Interviewer: One tyrosine on a target helix meets several residues of a nanobody's CDR3 loop at once. It belongs to a tetratricopeptide repeat domain-containing protein from Nitrososphaerota, with this sequence: MQDITHETKKLSNVSPEAINTLYDDGKLLLCMGKYEEALQCYDRILEISPSSKRAEGYKGLALFKLKRHAEASQCYERALS

The nanobody, our binder, starts as: QWQLVESGGGLVQAGGSLRLSCTASGRVSGIYVTGWYRQTAGNEREWVAFIDSSGDTIYADSVKGRFTISRDNAKNTVYLQMNSLKPEDTAVYYCARIIFYLSSGSSAIYWGQGTPVTVSS

Structure prediction before any mutation:
């Protein structure tokens, strides 16, 4: 089930621990209500893994909480596609 | 096992109204967003409206002022009230939900089976 929808991520430049750290930081920031900072974590993940539906979904959540609704809907569309 | 079941589709004349329902088989205590999408033959699905677990809503420009998304938490149901329907609103309407599990940082996505809506002129 975890077949790559795409892409080999760019594994040659980024360790899995770096991505996991960004997800851990993002979830802590979401729990603290620091949505702008959480958004930065998910943006960083998307620079590394542009097709990540998980990161798109969480970016959409952060944007929705920030009341940036047009941007949030675009992220949700990409996460749901 | 999670399911989303849509209902309320049908045939209606232009200018008429329909209310679609999307009922989830289970509840989640976390954060989620529920959305309605529609698809016409030969085209990609197009988003229509979203509502989050706190009740905040957003709408596509093509439906603003005509469609209203709402929820009834006691019935675990999200509604799409569609007023002033036009032939261009003819599509299969799908509901979808993203559930965010903040403790693990994971998420889950569920789709309904779709409910067809036909708006005749």
């Amino acid at each position: 089930m975890q077949d790559i929808t795409h892409e080999t991520k760019k594994l040659s430049n980024v360790s899995p621990e770096a991505i996991n750290t960004l997800y851990d930081d993002g979830k802590l920031l979401l729990c603290m209500g620091k949505y702008e900072e959480a958004l930065q974590c998910y943006d960083r993940i998307l620079e590394i893994s542009p097709s990540s539906k998980r990161a798109e979904g969480y970016k959409g959540l952060a944007l929705f909480k920030l009341k940036r609704h047009a941007e949030a809907s675009q992220c949700y569309e990409r996460a749901l596609s | 096992q999670w399911q989303l079941v849509e209902s309320g589709g049908g045939l209606v004349q232009a200018g008429g109204s329909l209310r679609l329902s999307c009922t989830a088989s289970g509840r989640v205590s976390g954060i989620y967003v529920t959305g309605w999408y529609r698809q016409t033959a030969g085209n990609e699905r197009e988003w229509v409206a979203f509502i989050d677990s706190s009740g905040d809503t957003i709408y596509a420009d093509s439906v603003k002022g005509r469609f209203t998304i709402s929820r009834d938490n006691a019935k675990n149901t999200v509604y799409l009230q569609m007023n002033s329907l036009k032939p261009e609103d003819t599509a299969v309407y799908y509901c979808a939900r993203i559930i965010f599990y903040l403790s693990s940082g994971s998420s889950a996505i569920y789709w309904g089976q779709g409910t067809p809506v036909t708006v005749s002129s």

How do they fit together?

Designer: That tyrosine is target Y58, numbering each chain sequentially rather than by an antibody scheme. Beyond it, CDR2 lies against target F64, and framework residues help cover target S73 and L80. Every structure and binding effect here comes from computational prediction, with nothing measured. Each mutant is built on the best design so far, the incumbent, and compared with it.

Interviewer: I only have budget for mutants that improve binding. Does F100L qualify?

Designer: It doesn't; predicted binding goes down. In CDR3, F100 rests against target G57, Y58 and L61, and with leucine the binder has no reliable placement. Glycine leaves a hollow on a helix surface, which a flat ring probably fills better.

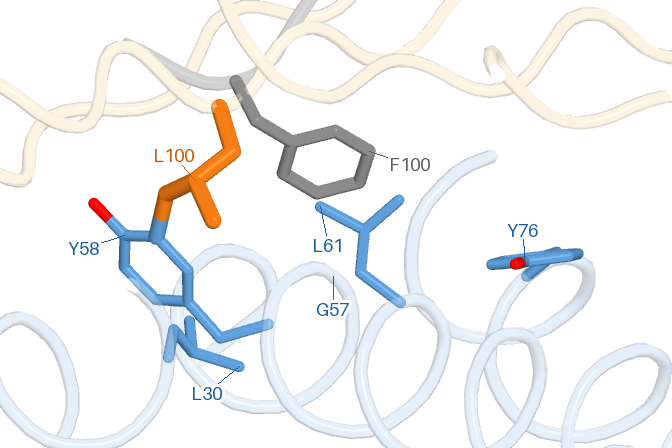
Binder mutation F100L, old side chain gray and new orange, with target L30, G57, Y58, L61 and Y76 in blue. Dashes in these pictures mark polar contacts in a single prediction; the text follows the consensus of the predictions, so the two can differ.

Interviewer: Give me a verdict on Y101L: tighter, looser or the same?

Designer: Looser, by prediction. This CDR3 tyrosine only grazes target Y58, yet the docking becomes uncertain with leucine. So faint a contact doesn't explain that; perhaps the ring supports the loop's shape.

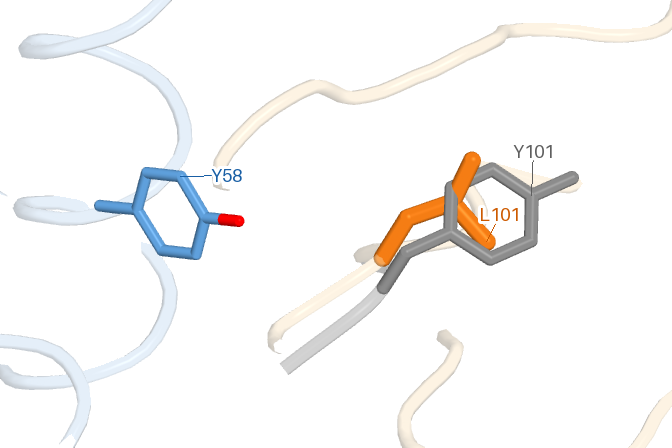
Binder mutation Y101L beside target Y58.

Interviewer: With I58G and S107L, would you call it a stronger or weaker binder?

Designer: Far stronger in the model, and it becomes the incumbent. In CDR3, S107 only brushes target R54 and Y58, whereas leucine packs against both and G57. In CDR2, glycine gives up the isoleucine's packing on target F64, H69 and S73, while binder F50 gains contact with F64. Burying the leucine plausibly helps, but the two mutations aren't separated.

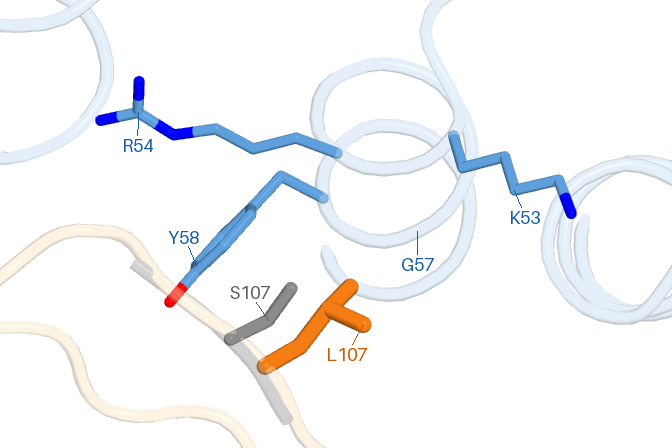
Binder mutation S107L with target K53, R54, G57 and Y58.

Interviewer: Tell me whether V33I with Y101F affects binding.

Designer: It doesn't appear to in the prediction, so neither is kept. In CDR1, V33 touches target Y76, and isoleucine also reaches L61 and F64, without net benefit. Binder residue 101 now hydrogen-bonds to target Y58 through its backbone, which phenylalanine does too, so the hydroxyl looks dispensable.

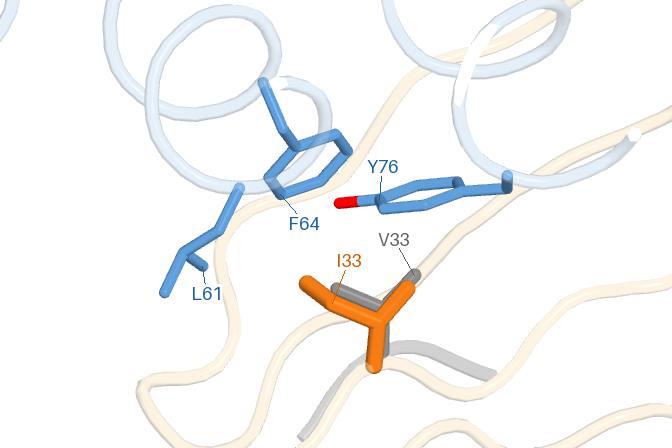
Binder mutation V33I with target L61, F64 and Y76.

Interviewer: Any binding penalty from S106G?

Designer: None predicted, and no bonus either, so serine stays. This CDR3 position also bonds to target Y58 through its backbone, and glycine preserves that without a side chain.

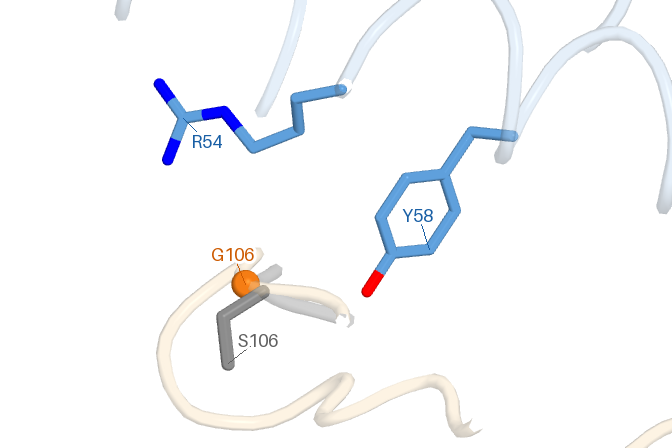
Binder mutation S106G near target R54 and Y58.

Interviewer: Would D52N with I109W help or hurt the interaction?

Designer: Neither, really, as modelled, and the incumbent stands. In CDR2, asparagine stays against target F64 but lacks the charge for the aspartate's salt bridge to K65. In CDR3, tryptophan keeps the isoleucine's contact with target L80 and adds K53. The effects could cancel, or both be small.

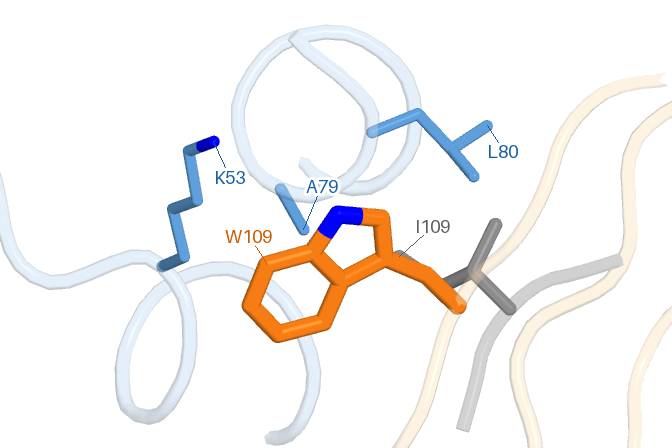
Binder mutation I109W with target K53, A79 and L80.

Interviewer: Does T57A with L102T earn a place in my budget?

Designer: It doesn't; computed binding is flat. In CDR2, residue 57 loses its backbone hydrogen bond to target H69, and neighbouring binder D56 comes off target F64. In CDR3, threonine only skims target Y58, where leucine packs against it. Those contacts seem to carry little weight here.

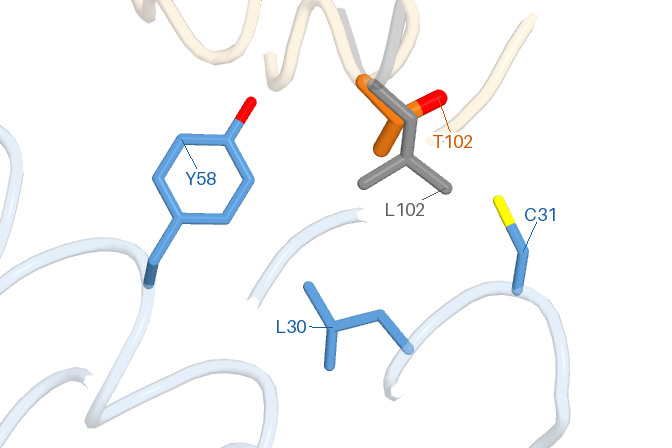
Binder mutation L102T near target L30, C31 and Y58.

Interviewer: Your verdict on V33Y with F100I: tighter, looser or the same?

Designer: Far looser, the prediction says, with no trustworthy docked arrangement. In the incumbent, V33 meets target Y76, and F100 covers target G57, Y58 and L61. Tyrosine may crowd the first spot, and branched isoleucine may fit the second poorly. The latter would agree with F100L, though either mutation could contribute.

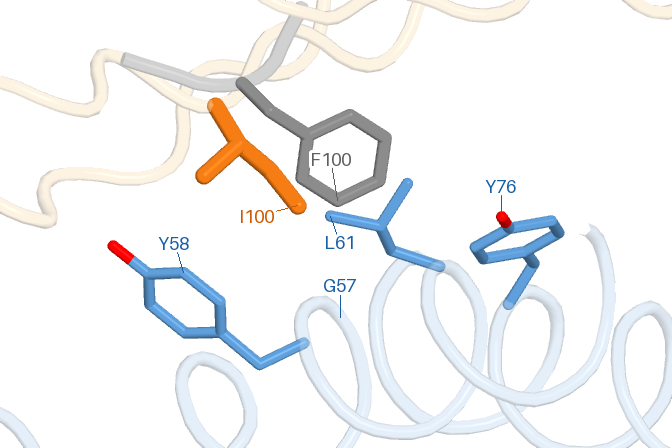
Binder mutation F100I with target G57, Y58, L61 and Y76.

Interviewer: Would D56P with T57D make a stronger or weaker binder?

Designer: Weaker, as predicted, so both are dropped. D56 packs against target F64 and pairs with K67, while proline makes no lasting contact. Aspartate at binder 57 loses the backbone bond to target H69. Contacts shift farther away too, with binder V33 moving from target Y76 to F64. I suspect a reshaped CDR2, since proline restricts the backbone.

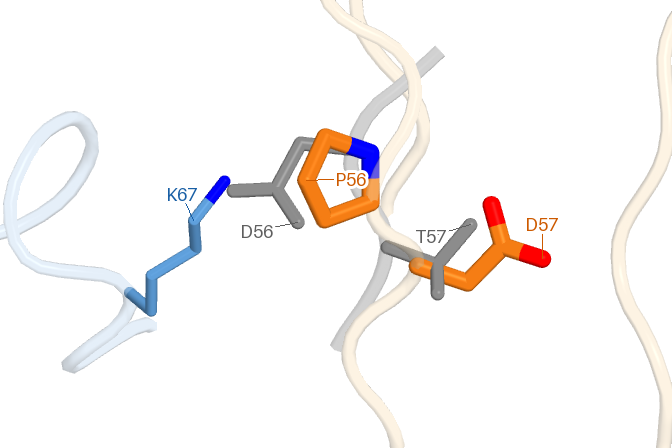
Binder mutations T57D and D56P near target K67, with the old binder laid onto the new pose.

Interviewer: Does I109A affect how the nanobody binds?

Designer: It seems to: predicted binding improves greatly, making this the incumbent. Alanine still touches target L80, and framework Y37 gains hydrogen bonds to the backbone of target S73 and E77. A methyl group may let the binder settle against that helix in a way larger groups don't. Tryptophan here shows no net cost alongside D52N, so it isn't a smooth trend with size.

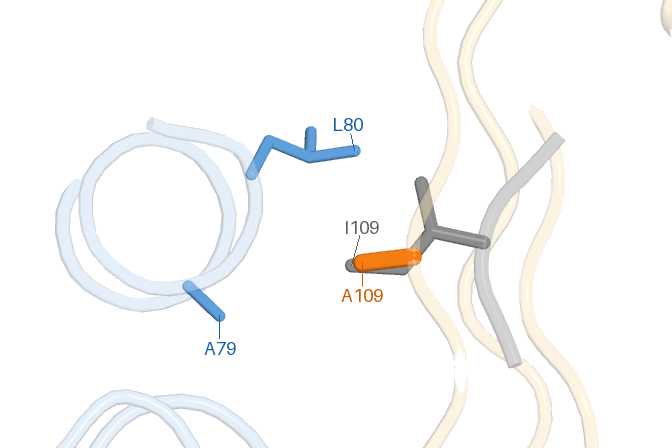
Binder mutation I109A beside target A79 and L80.

Interviewer: Any penalty from F50L with G105S?

Designer: None; it's a predicted bonus, and both are carried forward. In CDR2, leucine meets the same target residues as phenylalanine: F64, S73 and Y76. In CDR3, serine keeps the backbone bond to target R54 and adds packing on Y23, although binder Y37 loses its bond to target E77. An easier fit for leucine or the serine's added contact could be responsible.

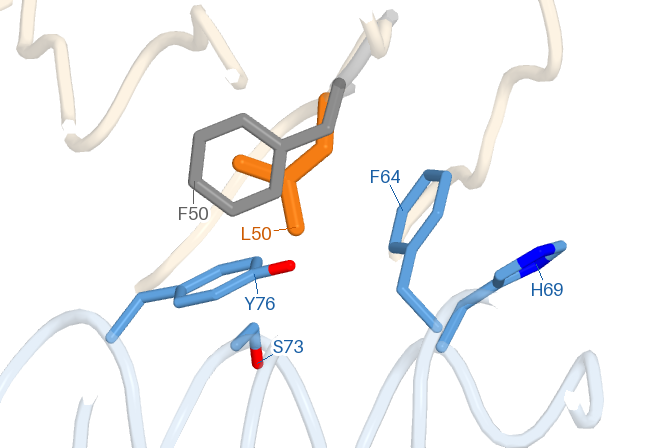
Binder mutation F50L with target F64, H69, S73 and Y76.

Interviewer: Would D56L with L102W help or hurt?

Designer: Hurt, according to the model. Leucine at binder 56 cannot form the salt bridge to target K67. Tryptophan at 102 extends the contact with target Y58 to K27, L30 and C31, but binder I31 leaves target L61, and binder S103 loses its bond to target K27. The big ring may gain its contacts by displacing others, though its effect isn't isolated.

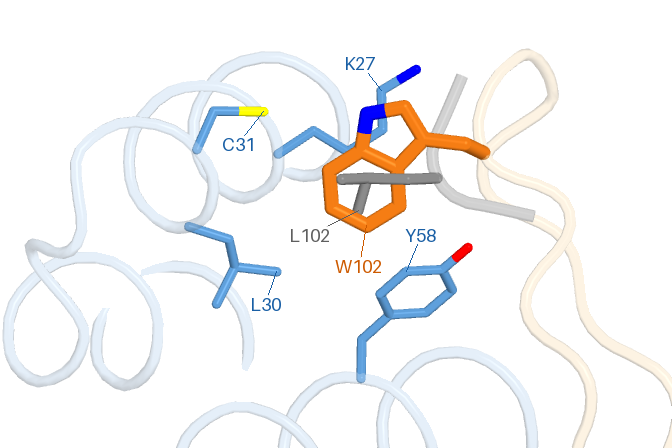
Binder mutation L102W with target K27, L30, C31 and Y58.

Interviewer: Back to my budget. Does S106L qualify?

Designer: It doesn't; expected binding is flat. The backbone bond to target Y58 persists and leucine adds packing on R54, while binder S104 loses its backbone bond to that arginine. As with glycine here, the main chain seems to be what counts.

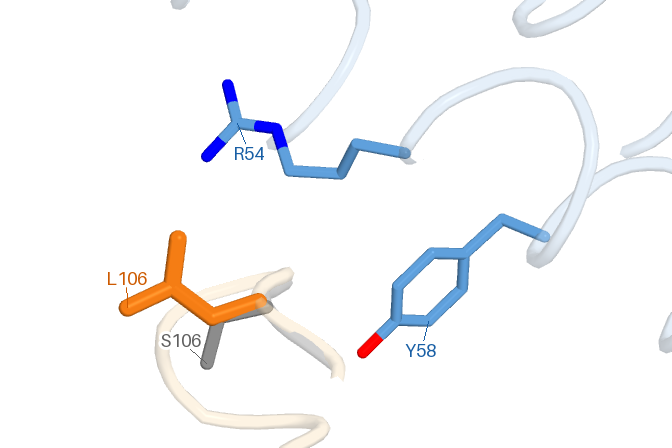
Binder mutation S106L near target R54 and Y58.

Interviewer: And D52A: tighter, looser or the same?

Designer: The same, by prediction, so aspartate stays. Alanine still contacts target F64 but loses the salt bridge to K65. Together with D52N, that suggests the bridge adds little, as is common where water competes for the charges.

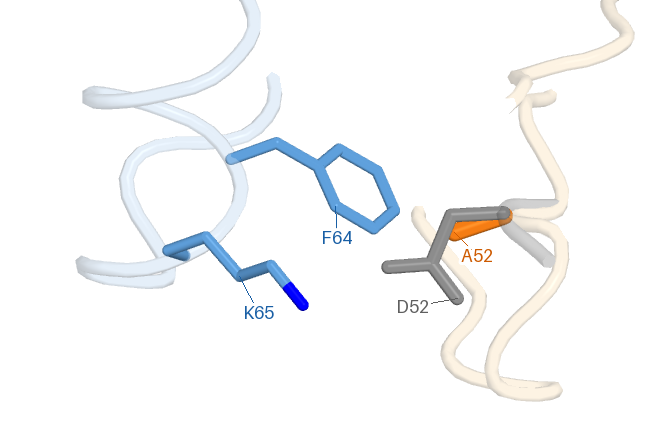
Binder mutation D52A beside target F64 and K65.

Interviewer: If R97W and L107F were made, would the binder be stronger or weaker?

Designer: Weaker in the prediction, and neither is kept. CDR3 residue 97 hardly reaches target L80 either way. Phenylalanine at binder 107 keeps target R54 but trades G57 and Y58 for K53 and A79. The ring may not fit the leucine's niche, or the tryptophan may disturb the base of the loop.

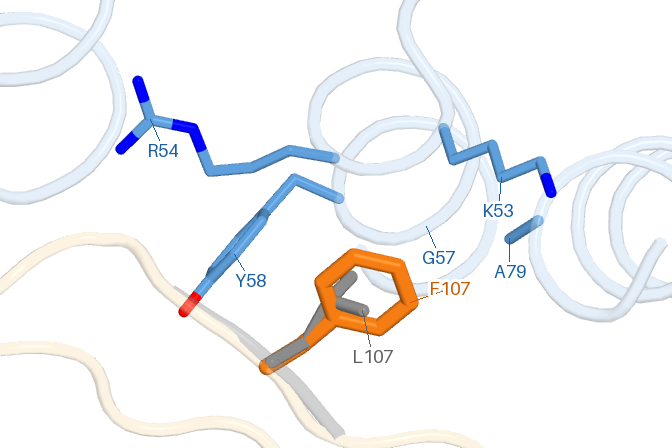
Binder mutation L107F with target K53, R54, G57, Y58 and A79.

Interviewer: Tell me whether L50F with L102S affects binding.

Designer: It seems to: modelled binding weakens sharply, so the incumbent holds. Phenylalanine meets target F64, S73 and Y76, just as leucine does. Serine at binder 102 exchanges packing on target Y58 for a backbone bond to K27. Since earlier incumbents carry F50, and the L102T mutant sheds that packing harmlessly, the contacts don't explain so large a drop.

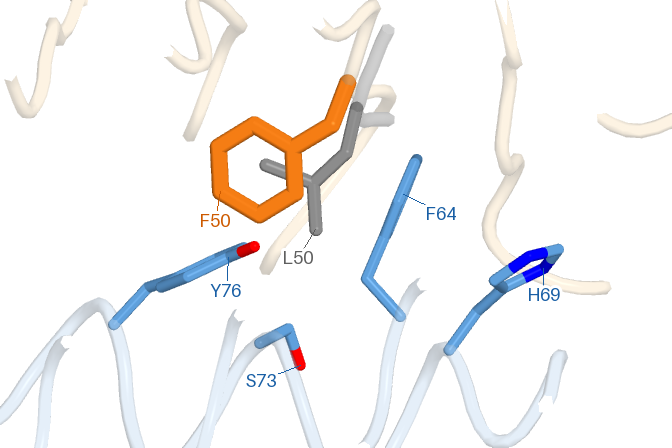
Binder mutation L50F with target F64, H69, S73 and Y76.

Interviewer: Is there a binding penalty from D56G?

Designer: None computed, and no bonus, so it isn't adopted. Glycine loses the salt bridge to target K67 and only brushes F64, while binder I31 slips off target L61. Losing that bridge is therefore unlikely, by itself, to explain the mutants containing D56P or D56L.

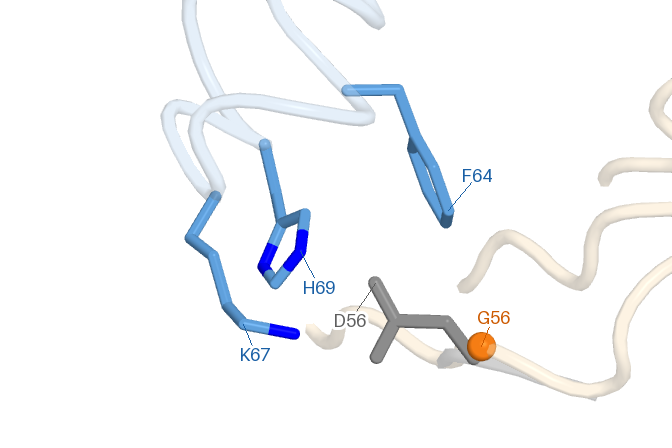
Binder mutation D56G near target F64, K67 and H69.

Interviewer: Would F100K with Y110F help or hurt?

Designer: Hurt, and badly, in the prediction, which finds no dependable way to seat the binder. In CDR3, Y110 only grazes target L80, whereas F100 covers target G57, Y58 and L61. Putting a charge on that largely nonpolar patch is the likelier cause, consistent with the other replacements of F100.

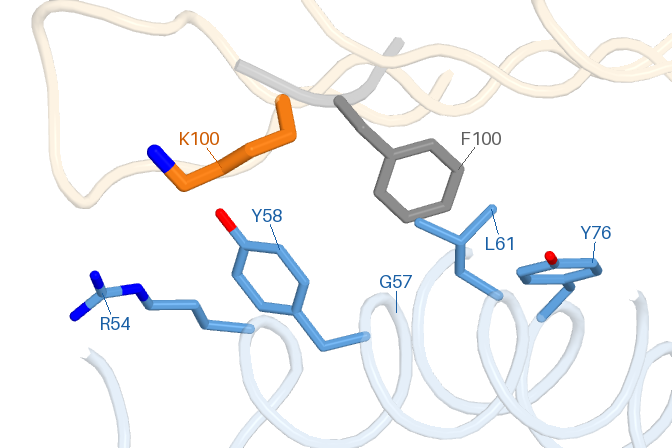
Binder mutation F100K with target R54, G57, Y58, L61 and Y76.

Interviewer: Which design comes out best overall?

Designer: The one carrying F50L, I58G, G105S, S107L and I109A. It has a confidently modelled interface and is predicted to bind far better than the start: QWQLVESGGGLVQAGGSLRLSCTASGRVSGIYVTGWYRQTAGNEREWVALIDSSGDTGYADSVKGRFTISRDNAKNTVYLQMNSLKPEDTAVYYCARIIFYLSSSSLAAYWGQGTPVTVSS

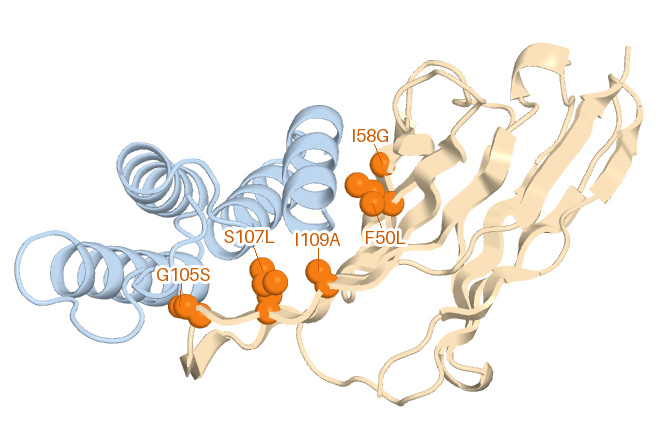
The whole final complex, target pale blue and binder pale orange, with side chains that differ from the start as orange spheres.

Interviewer: So what does this target want from a binder?

Designer: The predictions favor close nonpolar cover around target G57 and Y58, from phenylalanine at binder 100 and leucine at 107. They also favor an aromatic residue at binder 101, in a CDR3 whose backbone bonds to target K27, R54 and Y58. Near target L80, the preference is for alanine at binder 109, with I98 and W111 packing alongside and Y37 bonding to target S73. Toward target F64, the best design has leucine at binder 50 and glycine at 58, though these, like S105 and L107, are only judged in pairs of mutations.

The salt bridges from binder D52 and D56 each look optional, and position 106 accepts small or larger side chains. The predictions argue against replacing F100 or putting leucine at 101. More tentatively, because the mutations come paired, they disfavor proline at binder 56 and bulky rings at 102 or 107.